# Substitutions in a minibinder against the response regulator YesN

The starting design was a helical minibinder of 91 residues, modelled against a sequence from the two-component response regulator YesN of Paenibacillus sp. JCM 10914.

Target: MLKSSVIKVDSEQGSGQRAIDLAKQYMQENYHKELSLDQISSMVYLNSVYFSQLFKQRIGVGFKEYLIHLRIDRALQLLKETDMKIAEISNVIGYDDVRHFSQIFRKKYGVTPSEYRAKI

Starting binder: NEEEEEIGKAFFEAFSPTPLGQLFASYFEAGPEGRKAIAEILDKELSKEELKGLLAMIKLMMKNFKEDGYDELKEKIKLLEELEKYIKENM

Structure prediction before any mutation:
């Protein structure tokens, strides 16, 4: 296995990290949109199976959990800084179904978004 | 266990950029005949020690995909289970 067929082993370890860095940046800028594993892996020219495993190894959490983290972080800001309705926050951060958003939020924080806002 | 998971992580990093690692990646897009052929090539071309590394990698991938819970990965878990079985039976 040589340079042209492998794209250089040391480069490929750096290339793998570059792919993860690009995926993270894209997700940080676009988490409010519908994002799929296939879309992001294709954008960085990786098989989705490899991308999923690489993402977990380098980031420490899976692709789905990372997306939830980005969205929930934004939701926390909006709960603190605005009077937006819960449904509006849900939509802005990328969840079409406010019940789904509330379930995810409660799973992470033990309380609903409304309950969280009431105590801050 | 944590030691086996670390072996799987290390093997993934070393294996994925190689020609056989790229062949492994194509397993998930192949039909049944292609998957059988790829499994046979991997079994023949990898050493016994490398096959142990591959098994640790496969086990780790299945664990991580199950934890992620992404529907797109459910079929890939089944394909990994089939490959794992093949390799264990033919080592």
């Amino acid at each position: 296995m040589l340079k042209s067929s492998v794209i250089k082993v040391d480069s490929e370890q750096g290339s793998g990290q570059r792919a993860i860095d690009l995926a993270k940046q894209y997700m940080q800028e676009n988490y409010h949109k519908e994002l799929s594993l296939d879309q992001i892996s294709s954008m960085v020219y990786l098989n989705s199976v490899y991308f999923s495993q690489l993402f977990k190894q380098r980031i420490g959490v899976g692709f789905k959990e990372y997306l939830i983290h980005l969205r929930i972080d934004r939701a926390l800001q909006l709960l603190k800084e605005t009077d937006m309705k819960i449904a509006e926050i849900s939509n802005v951060i990328g969840y079409d179904d406010v019940r789904h958003f509330s379930q995810i939020f409660r799973k992470k924080y033990g309380v609903t978004p409304s309950e969280y806002r009431a105590k801050i | 266990n944590e030691e086996e998971e670390e072996i799987g992580k290390a093997f993934f990093e070393a294996f994925s950029p190689t020609p056989l690692g790229q062949l492994f990646a194509s397993y998930f897009e192949a039909g049944p005949e292609g998957r059988k052929a790829i499994a046979e090539i991997l079994d023949k071309e990898l050493s016994k020690e490398e096959l142990k590394g591959l098994l640790a990698m496969i086990k780790l991938m299945m664990k991580n995909f199950k934890e992620d819970g992404y529907d797109e990965l459910k079929e890939k878990i089944k394909l990994l289970e089939e490959l794992e079985k093949y390799i264990k039976e033919n080592m």

The binder sat mainly on the target helix running from Val49 to Arg58. Binder Phe12, Phe28, Met61 and Phe65 packed along it, while Glu13 and Glu67 formed salt bridges with target Arg58 and Lys56. To one side, binder Asp68, Tyr70 and Leu73 reached target Leu37 and the stretch from Gly62 to Lys64.

All structures and binding effects described here were computed, and none were measured. Each trial was compared with the baseline, meaning the best design up to that point.

## Trial 1: Y70L

Binder Tyr70, in the loop between helices 4 and 5, packed against target Leu37, Phe63 and Lys64. Predicted binding improved with leucine, and this became the baseline. Leu70 kept all three partners, and binder Glu72 gained packing on target Leu37. A smaller side chain may have let this corner settle more comfortably.

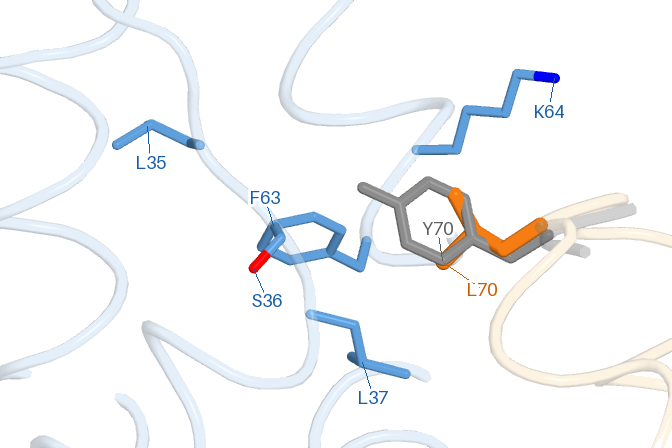
Y70L beside target Leu37, Phe63 and Lys64, with the old side chain gray, the new one orange and target residues blue. In every panel, a dashed line is a polar contact in that particular model; the text goes by what most predictions agree on, which may be fewer bonds.

## Trial 2: K76D

Lys76, on binder helix 5, rested against target Val49. Reversing its charge left predicted binding essentially unchanged, so the baseline stayed. Asp76 still touched Val49, suggesting that charge mattered little here. Elsewhere, binder Glu29 gained a hydrogen bond to target Asn47, while binder Gly21, Phe24 and Ala25 lost contact with target Tyr50.

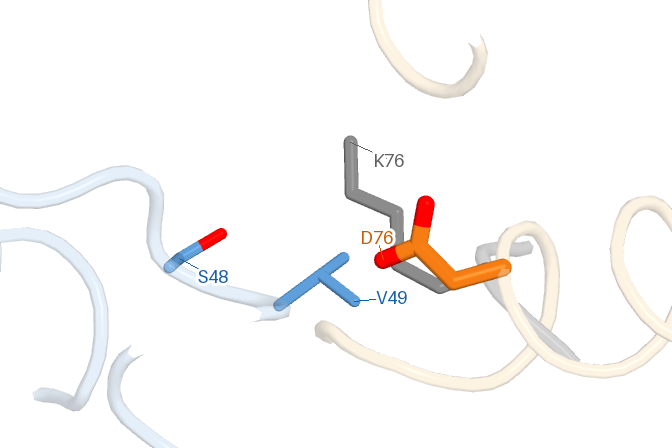
K76D near target Ser48 and Val49.

## Trial 3: D43V

Asp43, on binder helix 3, had no stable contact with the target. The substitution was computed to be about neutral and was not kept. Valine made no contact either, as expected this far from the interface.

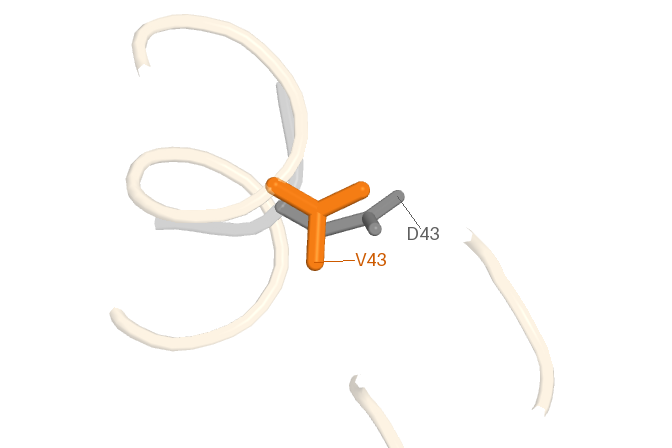
D43V, with no target residue close enough to draw.

## Trial 4: F12Y and S16Q

On binder helix 1, Phe12 packed against target Tyr50, Gln53, Leu54 and Gln57, and Ser16 touched Tyr50. The variant was far inferior by the score and was dropped. It had no reliable modelled placement on the target. Both substitutions added bulk near Tyr50, so crowding is plausible, though either could have been responsible.

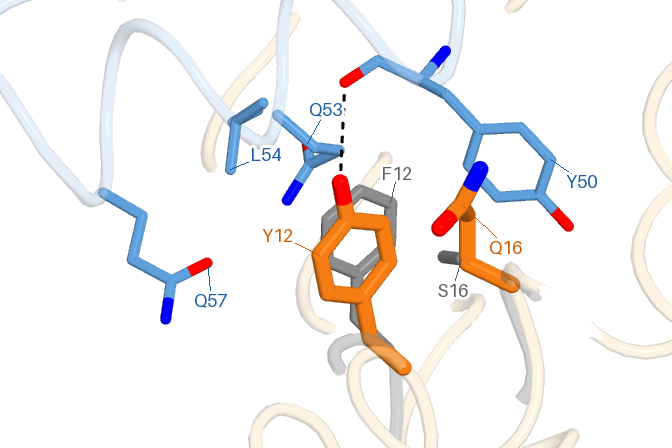
F12Y and S16Q beside target Tyr50, Gln53, Leu54 and Gln57.

## Trial 5: D68P, G69A and K76I

Binder Asp68, ending helix 4, packed on target Gly62 and hydrogen bonded to the backbone of Phe63 and Lys64. Binder Gly69 grazed Lys64, and Lys76 touched Val49. Predicted binding fell sharply, and the baseline stood. The binding arrangement became uncertain. Proline cannot reproduce aspartate's side-chain hydrogen bonds, and both it and alanine could have strained the turn, but the three effects were not separated.

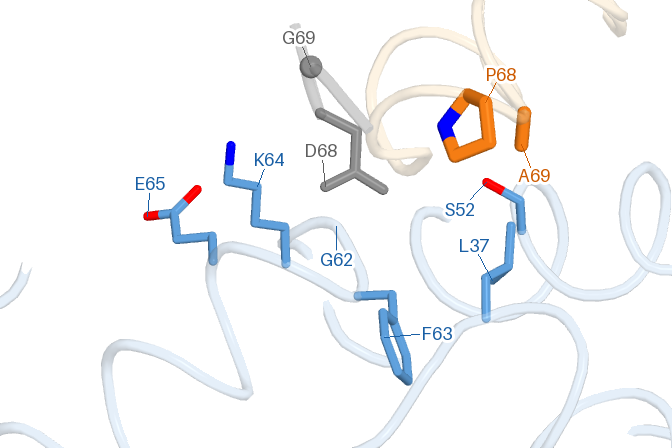
D68P and G69A laid onto the earlier design's pose, near target Gly62, Phe63, Lys64 and Glu65.

## Trial 6: L60N

Leu60, on binder helix 4, only brushed target Gln53 and Gln57. With asparagine, predicted binding was about the same, and the substitution was not retained. Asn60 formed a hydrogen bond to Gln53. At the rim, such a bond may gain little over the bonds both groups could make with water.

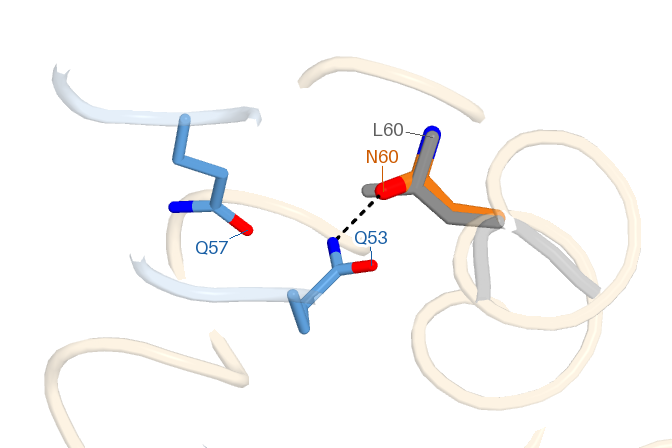
L60N beside target Gln53 and Gln57.

## Trial 7: F28K

Phe28, on binder helix 2, lay against target Val49. Lysine there was computed to be strongly unfavorable and was discarded. No dependable complex emerged. The ring probably shielded the valine and supported the binder's own packing, jobs that suit a flexible, charged side chain poorly.

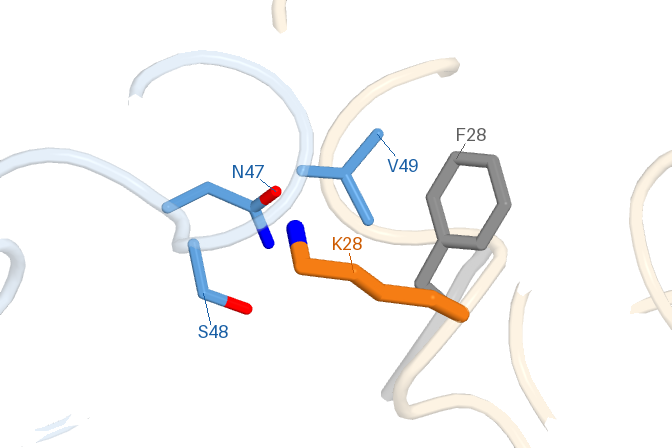
F28K laid onto the earlier design's pose, near target Asn47, Ser48 and Val49.

## Trial 8: K9L and F12A

Binder Lys9 packed on target Gln57, one turn from Phe12 and its contacts with Tyr50, Gln53, Leu54 and Gln57. The pair greatly reduced predicted binding and was not kept.

Leu9 still reached Gln57, but Ala12 only skimmed Gln53. Binder Leu60 and Met61 gained packing on target Gln53 and Tyr50, respectively, while binder Asn64 and Phe65 lost Gln53, and Leu73 lost Ser52. Removing the ring is the likelier cause, although it was not tested alone.

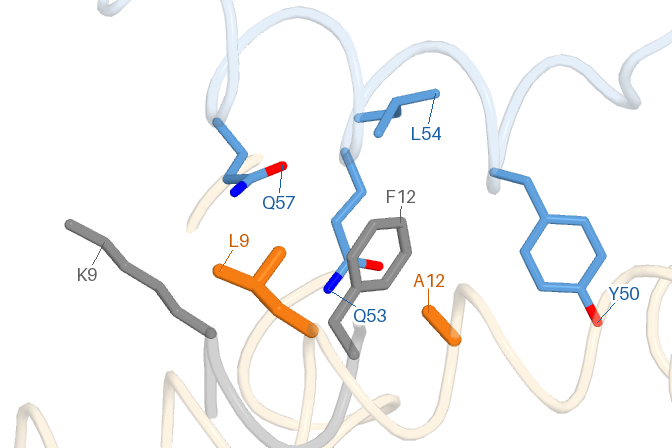
F12A and K9L beside target Tyr50, Gln53, Leu54 and Gln57.

## Trial 9: F65T and K76A

Phe65, on binder helix 4, covered target Val49, Ser52 and Gln53, with binder Lys76 also touching Val49. By the score, this variant was much inferior, leaving the baseline in place. It could not be positioned with confidence. Since position 76 had tolerated aspartate, suspicion falls mainly on Thr65, which is probably too short to fill the ring's space.

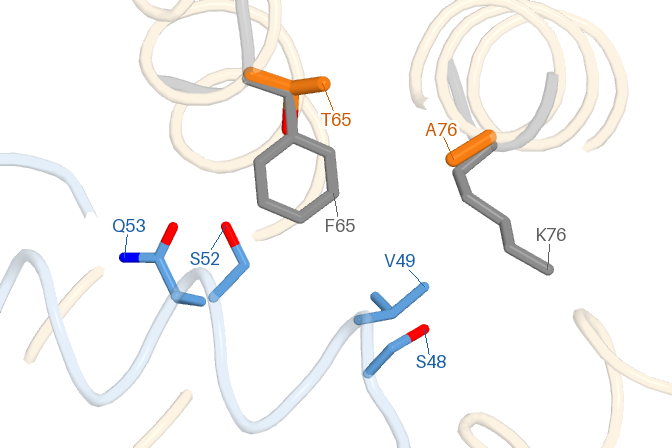
F65T and K76A laid onto the earlier design's pose, near target Val49, Ser52 and Gln53.

## Trial 10: M61R and F65M

In the baseline, binder Met61 packed on target Val49 and Gln53, beside Phe65, which also touched Ser52. The combination was computed to be highly unfavorable and was set aside. Again, the model found no trustworthy arrangement. Arginine may have pushed a charge into a nonpolar cluster just as methionine removed its flat aromatic surface.

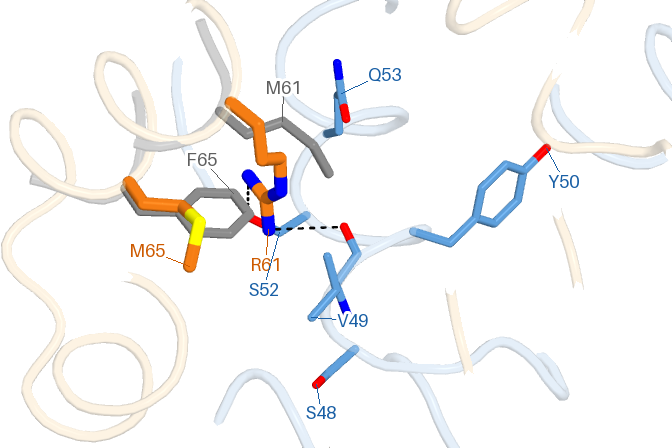
M61R and F65M near target Val49, Tyr50, Ser52 and Gln53.

## Trial 11: D68E

Binder Asp68 lay on target Gly62 and bonded to the backbone of Phe63 and Lys64. Lengthening it left predicted binding practically unchanged, so aspartate stayed. Glu68 made the same contacts, suggesting that either carboxylate could serve. Binder Gly21, Phe24 and Ala25 again lost target Tyr50 at no evident cost.

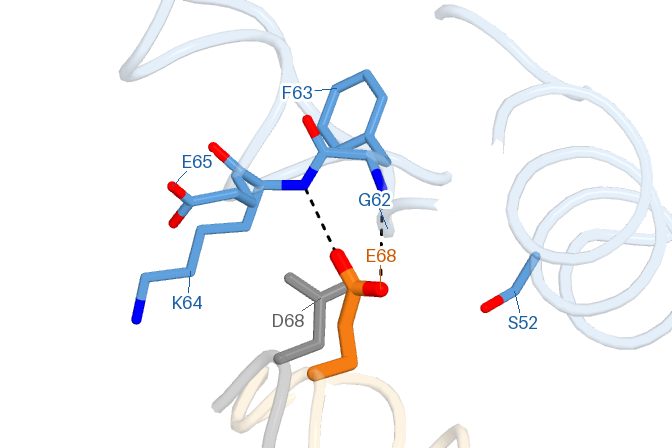
D68E beside target Gly62, Phe63 and Lys64.

## Trial 12: A25Y and K76D

Ala25, on binder helix 2, packed against target Asn47 and Tyr50 and made a backbone hydrogen bond to Asn47. Binder Lys76 touched Val49. The variant was superior by the score, and both substitutions entered the baseline.

Tyr25 kept alanine's contacts and added Val49, which Asp76 also still touched. Binder Glu29 bonded to target Asn47 and Asp68 gained packing on Lys64, while binder Gly21 and Phe24 lost Tyr50. Because K76D alone had been neutral, the gain probably came from tyrosine covering more of this patch.

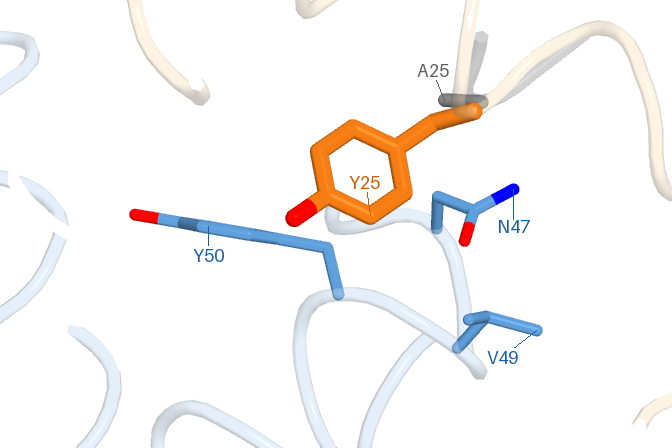
A25Y beside target Asn47, Val49 and Tyr50.

## Trial 13: E29D and K59R

Binder Glu29, on helix 2, hydrogen bonded to target Asn47, whereas Lys59, on helix 4, had no lasting target contact. Predicted binding hardly moved, and neither substitution was kept. The shorter Asp29 only grazed Asn47, and Arg59 stayed clear of the target, so the hydrogen bond appeared dispensable.

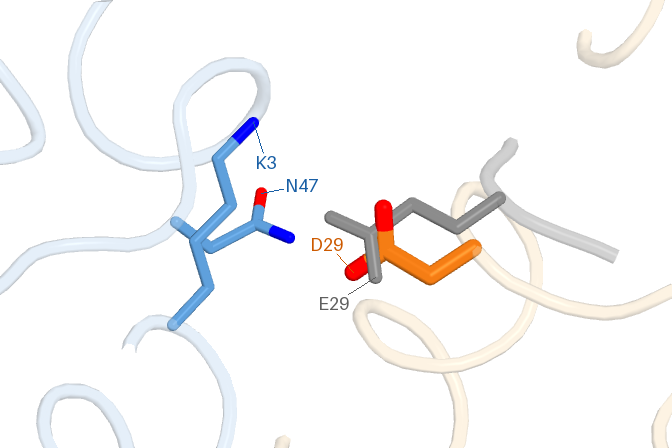
E29D near target Lys3 and Asn47.

## Trial 14: F12S and Y25V

Binder Phe12 covered target Tyr50, Gln53, Leu54 and Gln57. Binder Tyr25 packed on Asn47, Val49 and Tyr50 and made a backbone hydrogen bond to Asn47. Replacing both reduced predicted binding severely, and the baseline held. No convincing pose remained, plausibly because two rings around Tyr50 had gone at once. Their separate contributions were unresolved.

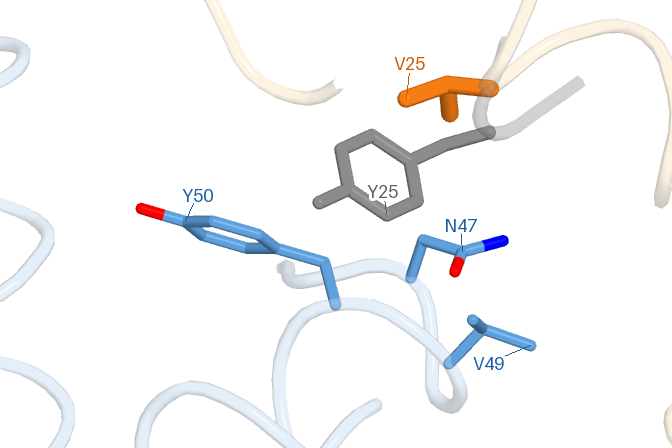
Y25V near target Asn47, Val49 and Tyr50.

## Trial 15: N1S, E2P and E29D

Asn1 and Glu2, at the binder's amino terminus, made no persistent target contacts, while Glu29 bonded to target Asn47. The set was computed to be roughly neutral and was not carried forward. Ser1 and Pro2 stayed off the target, and this time Asp29 kept the hydrogen bond. Its presence or absence seemed to matter little.

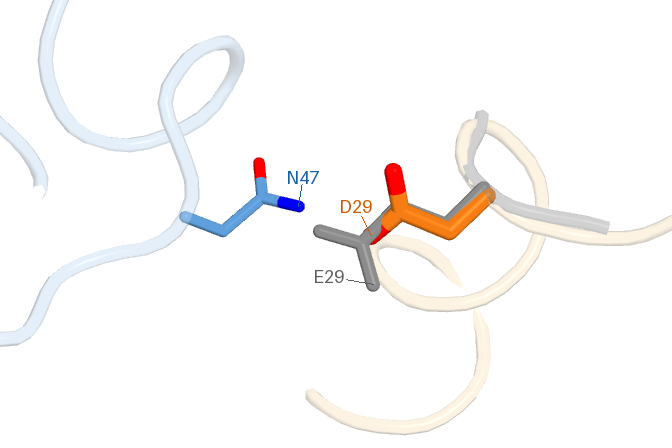
E29D beside target Asn47.

## Trial 16: E5D, E29D and L70N

Binder Glu5, on helix 1, had no steady partner on the target. Binder Glu29 bonded to target Asn47, and Leu70 packed on Leu37, Phe63 and Lys64. Together the substitutions were computed to be favorable, and all three joined the baseline.

Asp5 remained out of contact, and Asp29 lightly touched target Lys3 and Asn47. Asn70 packed only on Lys64. Binder Gly69 gained a backbone hydrogen bond to Lys64, while Asp68 lost its bond to the Phe63 backbone.

E29D had appeared in two neutral variants, making L70N the likeliest contributor, though it was not isolated. The contacts alone do not explain the gain. Asparagine often suits tight turns, and a smaller residue may again have helped the loop settle.

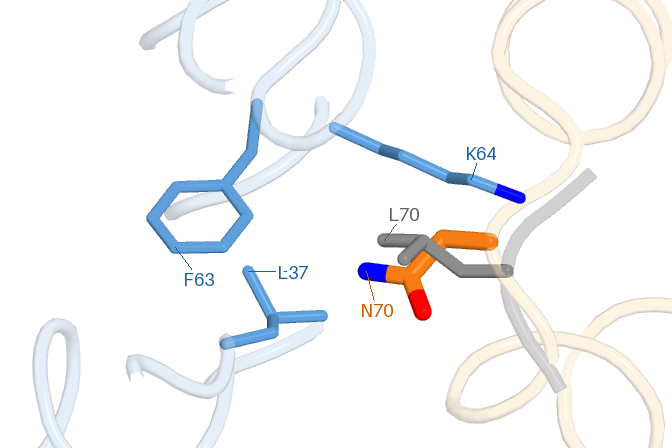
L70N beside target Leu37, Phe63 and Lys64.

## Trial 17: Y25W and E67K

Binder Tyr25 now packed on target Ile7, Asn47, Val49 and Tyr50, with its backbone bonded to Asn47. Glu67, on binder helix 4, formed a salt bridge with target Lys56. Predicted binding was reduced, and the variant was dropped.

Trp25 kept the backbone bond and its packing on Val49 and Tyr50, but no longer packed on Ile7 or Asn47. Lys67 placed a positive charge near Lys56. Repulsion, a poorer ring fit or both could account for the decline.

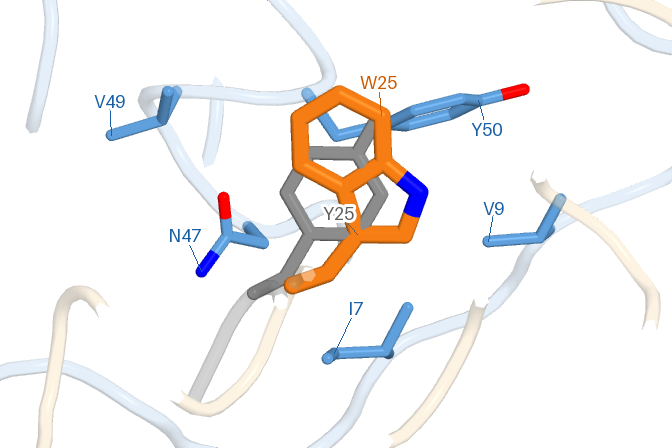
Y25W near target Ile7, Asn47, Val49 and Tyr50.

## The final design and what the target wants

The best design came from trial 16 and carried E5D, A25Y, E29D, Y70N and K76D. It was far superior to the start by the score, with a confidently predicted interface.

Final binder: NEEEDEIGKAFFEAFSPTPLGQLFYSYFDAGPEGRKAIAEILDKELSKEELKGLLAMIKLMMKNFKEDGNDELKEDIKLLEELEKYIKENM

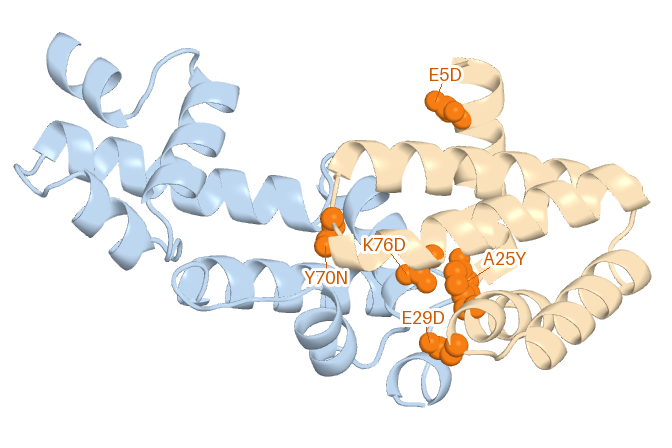
The final complex, with the target pale blue, the binder pale orange and side chains that differ from the start shown as orange spheres.

The predictions favor an aromatic surface over the target helix from Val49 to Gln57. That means binder Phe12 against Tyr50, Gln53, Leu54 and Gln57, Phe28 and Phe65 around Val49, and Tyr25 across Asn47, Val49 and Tyr50, with nonpolar Met61 alongside. Every variant that replaced one of those phenylalanines had much weaker predicted binding, although only Phe28 was changed alone.

Around that core, the predictions favor an acid at binder position 68 facing the target backbone near Lys64, followed by Gly69 and a compact residue such as Asn70. Glu67 opposite target Lys56 looks worth keeping, as does the untested Glu13 opposite Arg58. Binder positions 29, 43, 60 and 76 appeared more tolerant.

The changes to avoid, on this computed evidence, are shrinking the central rings, putting charge at binder positions 28 or 61, crowding target Tyr50 from helix 1, stiffening the turn at 68 and 69, and facing target Lys56 with another positive charge.